Q: The target is a general stress protein, with this sequence: MGIFDSVFGKKDKTVKEKKELPWIQLESMDQLEAIAENSKSKTQVIYKHSSTCGISRMVLNMFTEGYDTDLDIDLYFLTIQHHRDVSNAIEDKFGVRHESPQLLVLKNGEVVFHTSHGAIADTDFTQYL

The starting binder is an antibody Fv: VH: QVQLVQSGAEVKKPGASVKVSCKAFGYTFIIHKMHWVRQAPGQGLEWVGWIRLHSGYTNYAQKFQGRVTMTRDTSISTAYMELSRLRSDDTAVYYCARGEPNKSYLSIWGQGTMVTVSS VL: DIQMTQSPSSVSASVGDRVTIACRASESDGSPVNWYQQRPGKAPQLLIYATSNLQSGVPSRFSGSGSGTDFTLTINSLQPEDFATYYCQQRFLGIYTFGGGTKLEIK

Co-folded model of the target and the binder:
Amino acid sequence: MGIFDSVFGKKDKTVKEKKELPWIQLESMDQLEAIAENSKSKTQVIYKHSSTCGISRMVLNMFTEGYDTDLDIDLYFLTIQHHRDVSNAIEDKFGVRHESPQLLVLKNGEVVFHTSHGAIADTDFTQYL
Amino acid sequence: QVQLVQSGAEVKKPGASVKVSCKAFGYTFIIHKMHWVRQAPGQGLEWVGWIRLHSGYTNYAQKFQGRVTMTRDTSISTAYMELSRLRSDDTAVYYCARGEPNKSYLSIWGQGTMVTVSS
Amino acid sequence: DIQMTQSPSSVSASVGDRVTIACRASESDGSPVNWYQQRPGKAPQLLIYATSNLQSGVPSRFSGSGSGTDFTLTINSLQPEDFATYYCQQRFLGIYTFGGGTKLEIK
Repeated sequence: MGIFDSVFGKKDKTVKEKKELPWIQLESMDQLEAIAENSKSKTQVIYKHSSTCGISRMVLNMFTEGYDTDLDIDLYFLTIQHHRDVSNAIEDKFGVRHESPQLLVLKNGEVVFHTSHGAIADTDFTQYL
Repeated sequence: QVQLVQSGAEVKKPGASVKVSCKAFGYTFIIHKMHWVRQAPGQGLEWVGWIRLHSGYTNYAQKFQGRVTMTRDTSISTAYMELSRLRSDDTAVYYCARGEPNKSYLSIWGQGTMVTVSS
Repeated sequence: DIQMTQSPSSVSASVGDRVTIACRASESDGSPVNWYQQRPGKAPQLLIYATSNLQSGVPSRFSGSGSGTDFTLTINSLQPEDFATYYCQQRFLGIYTFGGGTKLEIK
């Protein structure tokens, strides 16, 4: 079960994204605690993707094209519809209103930046490293 | 003291290219984006694209994809926009404008560069 | 791409009047709107950012409000120097779009 769906065909699962990001799947509450702790020494990024939102695939494609893979960050991928409990826990733990799609940057156990929807596409991580 | 100073007016024939420069003063150039916005005579503002100044990564409006190239020289705090295969409807004032990191507004604008495309 | 529709396209008003300019986005993703003032023969200048925040140096007679698809710029007690064209602008899905502009004429 790959995290990258083809945007070029309805049933064509053989077409890969031209650029592959170093995604870590976020699937459990225990991972969320680890992310908060690890953010004390290395910038953590959570990307909340909606599998049912019409613009989410386009935003993910734009983010993928603009992402600098040389960044020293841990990049997490959460499919909201598959792990609603984790998605809800992010809002509760960090006090950041849920949006779909949403990107959150964590340092020192706290969300230092968050953005949503199309704004995700031009996110610059440099000031958070 | 913060300002953007653009290169002078250009007159070009159809099919040519133009390269406009934008020099930044009074702030840390590399941490910002530089936008380019044009305005045809008597018309509104039209976004051309931006460049992220520390990486050189670009985002162009679809209309200009394949004809515009944005670059920068960080050693002289200067951004550039080159538009190729010019046609008469590219006649406009071209502005550079500073974008703040991860914000949607354009905080500081250059004085504009008139580009006239005529046969 | 979204469309940003401004109304009115032009307005004539007297010094001291209250003027309201509307800006409507064809779609919303919860993004804020920014406003710019362009005086004749000059470059645009940022007036209001993130819907309601005045840029440094902007007089308090300017205010912005709105949410969703509907946004407004209000000028209270219009002054002679407010003669200009006003543009709204939004970023939606990484694309920057300006409204068509509202030309404000002052007698």

Where do they meet?

A: All structures and changes in binding here are computed, not measured. The site includes target helix residues from I55 to G66 and a helix-and-loop stretch from G118 to Q127. With each chain numbered sequentially, heavy-chain K33 and light-chain R91 form salt bridges with target D122, and light-chain Y96 hydrogen-bonds to it. Heavy-chain R52 pairs with target D124.

Q: What does light-chain R91K do?

A: R91, in CDR-L3, rests against target A119 besides pairing with D122. The lysine variant ranks far lower than the start and cannot be placed reliably on the target. Lysine keeps the charge, so arginine's reach or its broad hydrogen-bonding tip probably matters.

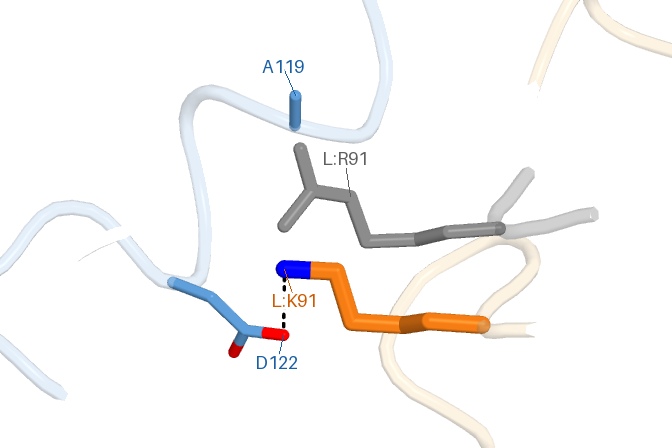
Light-chain R91K is shown near target A119 and D122, with the old side chain gray, the new one orange and target residues blue. Here and below, any dashes link polar atoms that lie close in one sampled model; the description keeps to bonds found in a majority of the models.

Q: And light-chain D29L + R91L?

A: D29, in CDR-L1, grazes target H117 and G118, while R91 meets target A119 and D122. Predicted binding is greatly reduced, with no dependable pose. Leucine cannot form the salt bridge, a likely cause, though D29L may contribute.

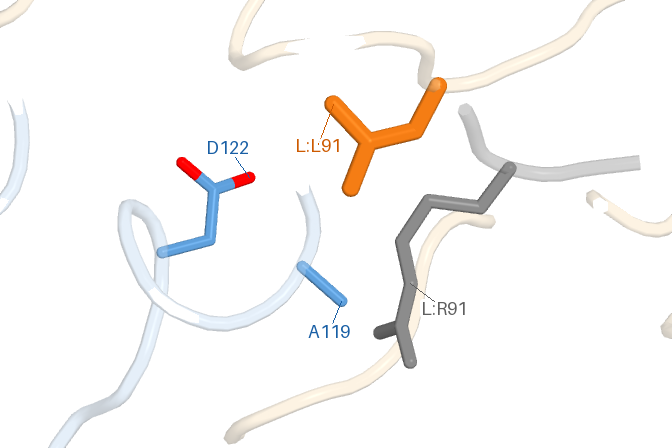
Light-chain R91L is shown with target A119 and D122.

Q: How about light-chain S31E + P32E?

A: Neither CDR-L1 residue touches the target steadily. The variant comes out ahead in the prediction and becomes the running best. E31 brushes target A119, and E32 has no steady partner. Heavy-chain P101 gains contact with target Q127, while heavy-chain K33 loses its salt bridge and light-chain L93 leaves target I55. These contacts do not clearly explain the gain, and neither mutation can be credited alone.

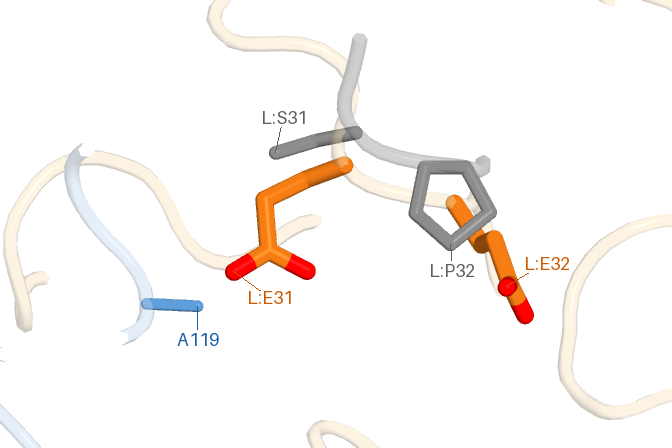
Light-chain S31E + P32E is shown with target A119.

Q: With those glutamates in place, what about heavy-chain N102K?

A: N102, in CDR-H3, lies against target F113 and D124 and hydrogen-bonds to the D124 backbone. The calculation strongly disfavors lysine and gives no trustworthy pose. A positive charge near aspartate sounds attractive, but the spot probably needs asparagine's compact shape and backbone bond.

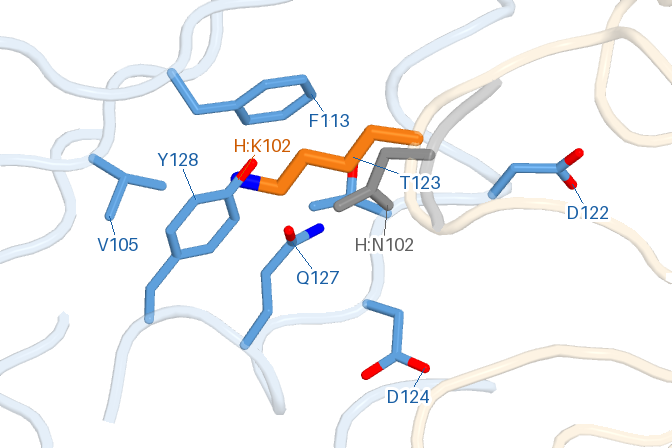
Heavy-chain N102K is overlaid on the earlier pose, near target F113, T123 and D124.

Q: What happens with heavy-chain H54R?

A: H54, in CDR-H2, sits against target T126. The variant is predicted to bind better and is carried forward. R54 keeps that contact. Heavy-chain R52 gains a hydrogen bond to the target A121 backbone, while heavy-chain N102 loses its packing against target D124. Arginine may suit this acidic surface or help the loop settle differently.

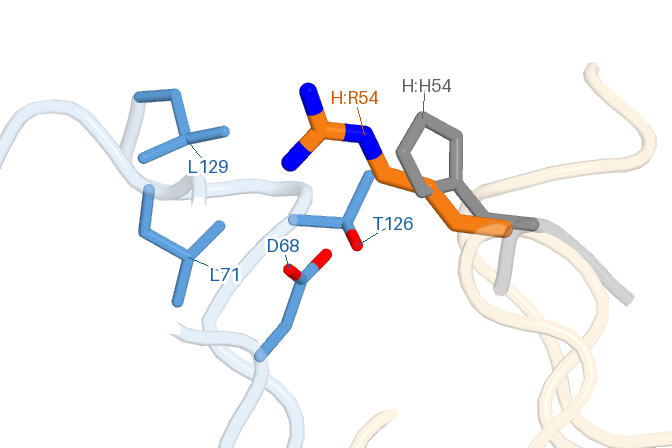
Heavy-chain H54R is shown with target D68, L71, T126 and L129.

Q: And heavy-chain R54L + N102W?

A: R54 touches target T126, and N102 meets target F113, T123 and the D124 backbone. This variant falls far behind the running best in the prediction, and its placement is uncertain. The mutations are not separated, but together with N102K the result suggests that position 102 tolerates large side chains poorly.

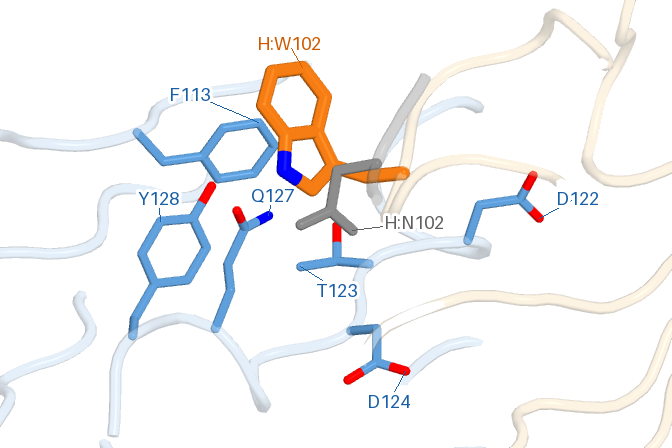
Heavy-chain N102W is overlaid on the earlier pose, near target F113, T123 and D124.

Q: What about heavy-chain Y57S + light-chain R91K?

A: Y57, in CDR-H2, lies across target E65 and G66, and R91 pairs with target D122. The variant ranks far lower, without a reliable pose. R91K alone has a similarly large effect on the starting design, so this says little about serine.

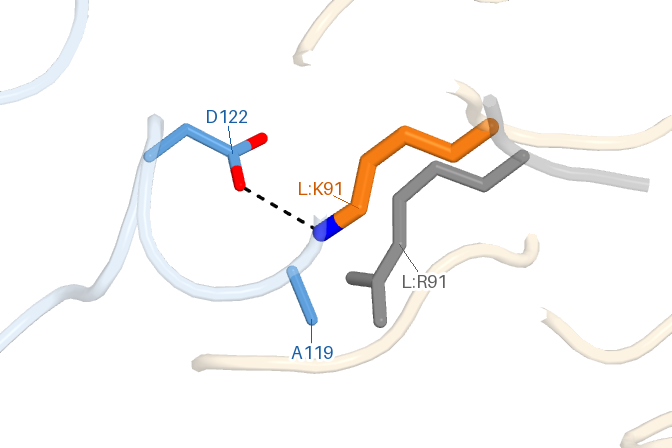
Light-chain R91K is shown with target A119 and D122.

Q: How does heavy-chain W50Y + light-chain L93W fare?

A: In the running best, W50 only grazes target D122, and L93, in CDR-L3, lightly touches target M58, V59, M62 and G118. Predicted binding is essentially unchanged, so neither mutation is kept. Y50 packs against and hydrogen-bonds to target D122, and W93 covers the hydrophobic patch more fully, reaching target I55. However, heavy-chain R52 loses its bond to the target D122 backbone, so gains and losses may cancel.

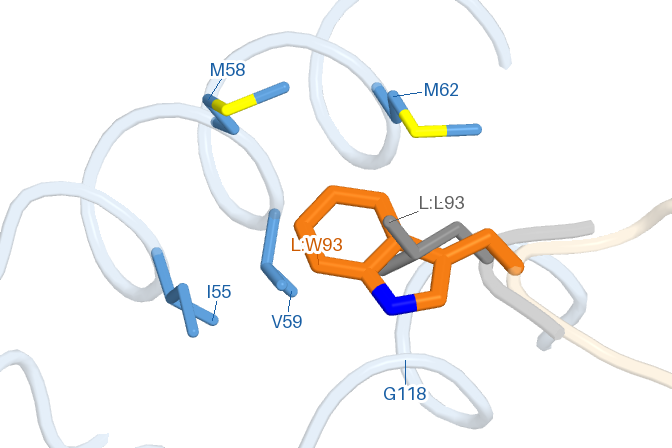
Light-chain L93W is shown with target I55, M58, V59, M62 and G118.

Q: And heavy-chain I31R + Y57R?

A: I31, in CDR-H1, rests on target T126 and Q127, and Y57 on target E65 and G66. The pair is predicted to bind worse. R31 has no steady contact, and R57 only skims the tyrosine's partners. Heavy-chain K33 and R52 gain salt bridges to target D122 but lose hydrogen bonds to the target backbone, while light-chain D29 gains a backbone bond to target G118. The lost packing plausibly outweighs the new charge pairs.

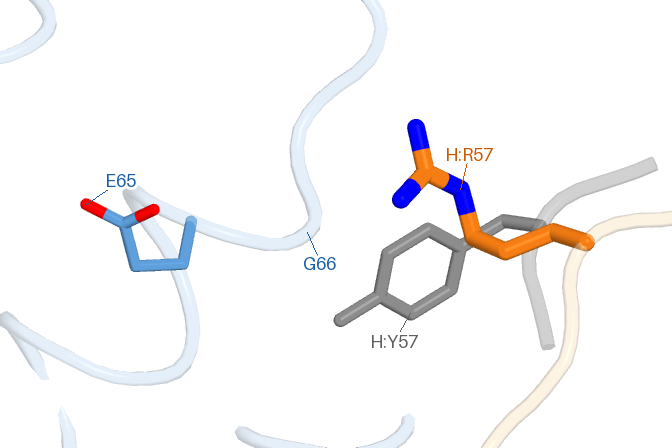
Heavy-chain Y57R is shown with target E65 and G66.

Q: What does heavy-chain R54G + light-chain G94Y do?

A: R54 contacts target T126, while G94, in CDR-L3, just reaches target M62, G118 and D122. The variant ranks about level with the running best, which stays. G54 loses the contact, whereas Y94 hydrogen-bonds to target K11 and packs against it, M62, A121 and D122. Among other shifts, heavy-chain R52 loses bonds to the backbone of target A121 and D122. A useful tyrosine could be offsetting a costly glycine, or both could be neutral.

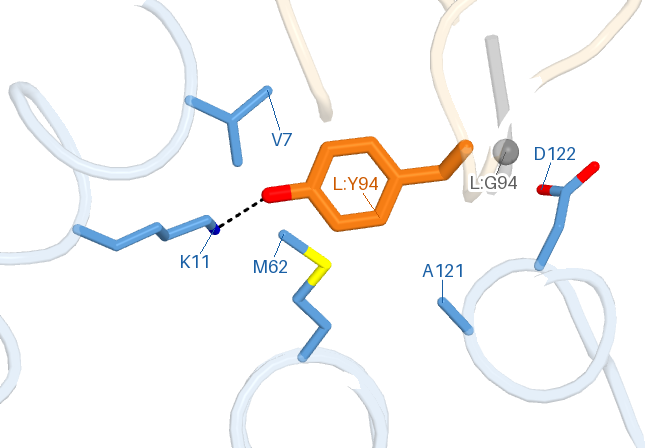
Light-chain G94Y is shown with target K11, M62, A121 and D122.

Q: What about light-chain L93A?

A: L93 makes light contact with target M58, V59, M62 and G118. Alanine is disfavored by the calculation. It loses target V59 while still grazing the others, and heavy-chain R52 trades its bond to the target A121 backbone for a salt bridge with D124. Since the variant containing L93W holds level, this patch probably needs some hydrophobic bulk.

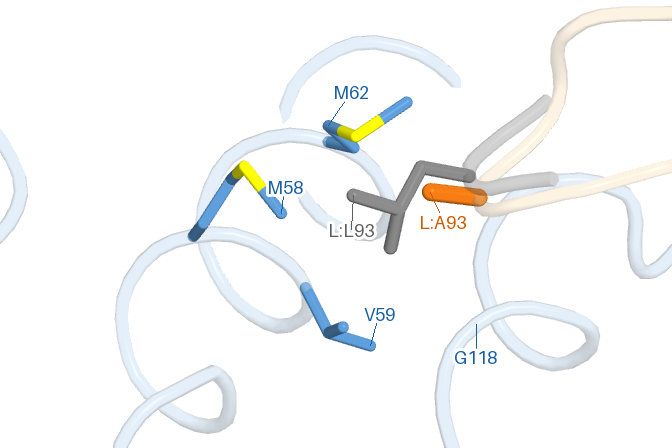
Light-chain L93A is shown with target M58, V59, M62 and G118.

Q: And heavy-chain Y57R by itself?

A: Y57 covers target E65 and G66. Predicted binding is reduced. R57 keeps only G66 and the pose shifts. Heavy-chain I31 loses target T126, and heavy-chain R52 its bond to the target G66 backbone, although salt bridges to target D122 appear. A flat ring likely fits this helix surface better than a flexible charged chain, despite the nearby glutamate. Y57R could thus account for the drop seen with I31R + Y57R.

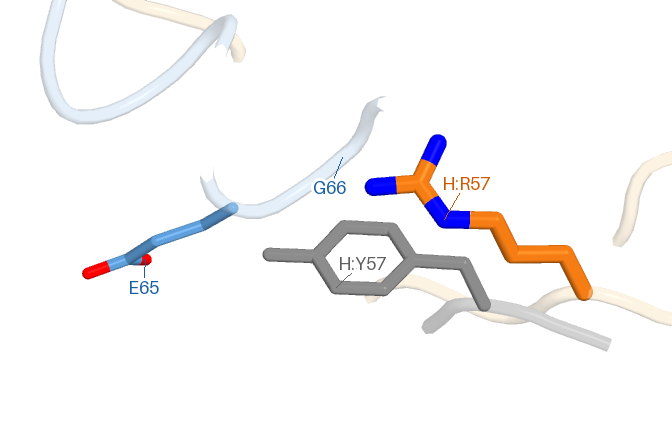
Heavy-chain Y57R is shown beside target E65 and G66.

Q: How does light-chain D29F + T51D fare?

A: D29 brushes target H117 and G118, and T51, in CDR-L2, has no steady contact. The variant ranks higher and becomes the running best. Neither new residue touches the target consistently, and heavy-chain K33 loses a bond to the target D122 backbone. The contacts leave this improvement unexplained.

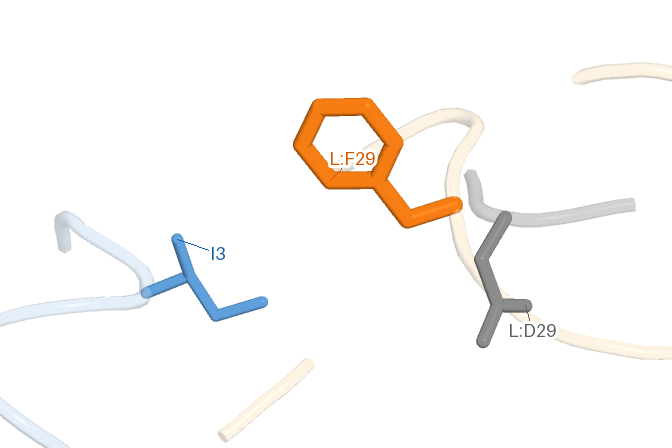
Light-chain D29F is shown near target I3, with the old binder overlaid on the new pose.

Q: On that background, what does heavy-chain I31L do?

A: I31 now sits against target T126. Predicted binding is about the same, so isoleucine stays. L31 touches target T126 and Q127, while heavy-chain P101 loses Q127. Either branched hydrophobic side chain seems to serve.

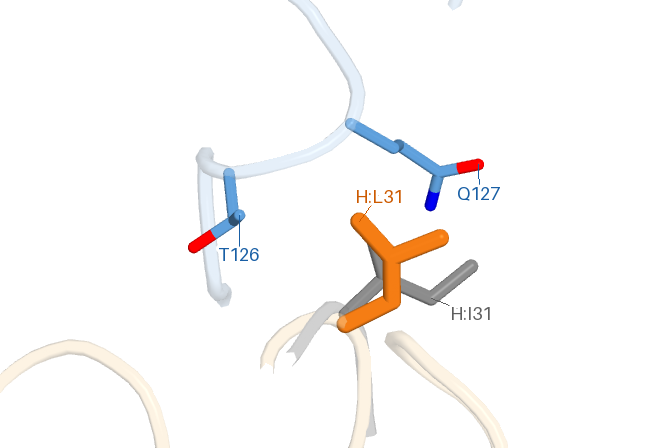
Heavy-chain I31L is shown with target T126 and Q127.

Q: Which design ranks highest overall?

A: It carries heavy-chain H54R and light-chain D29F + S31E + P32E + T51D. It is predicted to bind far better than the start, with a confidently modelled interface. Its sequence is: VH: QVQLVQSGAEVKKPGASVKVSCKAFGYTFIIHKMHWVRQAPGQGLEWVGWIRLRSGYTNYAQKFQGRVTMTRDTSISTAYMELSRLRSDDTAVYYCARGEPNKSYLSIWGQGTMVTVSS VL: DIQMTQSPSSVSASVGDRVTIACRASESFGEEVNWYQQRPGKAPQLLIYADSNLQSGVPSRFSGSGSGTDFTLTINSLQPEDFATYYCQQRFLGIYTFGGGTKLEIK

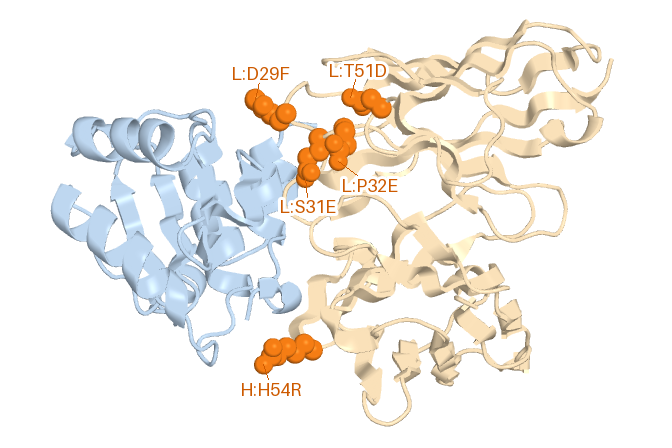
The whole final complex is shown with the target pale blue, the binder pale orange and side chains that differ from the start as orange spheres.

Q: What does this target want from a binder?

A: The predictions favor a polar center around target D122, built from light-chain R91 and Y96 and heavy-chain K33 and W50. Beside it, they favor a compact asparagine at heavy-chain 102, bonded to the target D124 backbone, while heavy-chain R52 holds the backbone of target G66 and T123.

Around that center, they favor tyrosine at heavy-chain 57 over target E65 and G66, and a sizeable hydrophobic residue at light-chain 93 against target M58, V59 and M62. Near target T126, they prefer arginine to histidine at heavy-chain 54 and accept isoleucine or leucine at heavy-chain 31. Light-chain S31E + P32E and D29F + T51D are favored as pairs, for unclear reasons.

The predictions argue against replacing light-chain R91, even with lysine, enlarging heavy-chain N102, shrinking light-chain L93 to alanine or putting arginine at heavy-chain 57. Although the site is acidic, positive charge appears to help only where the side chain also fits.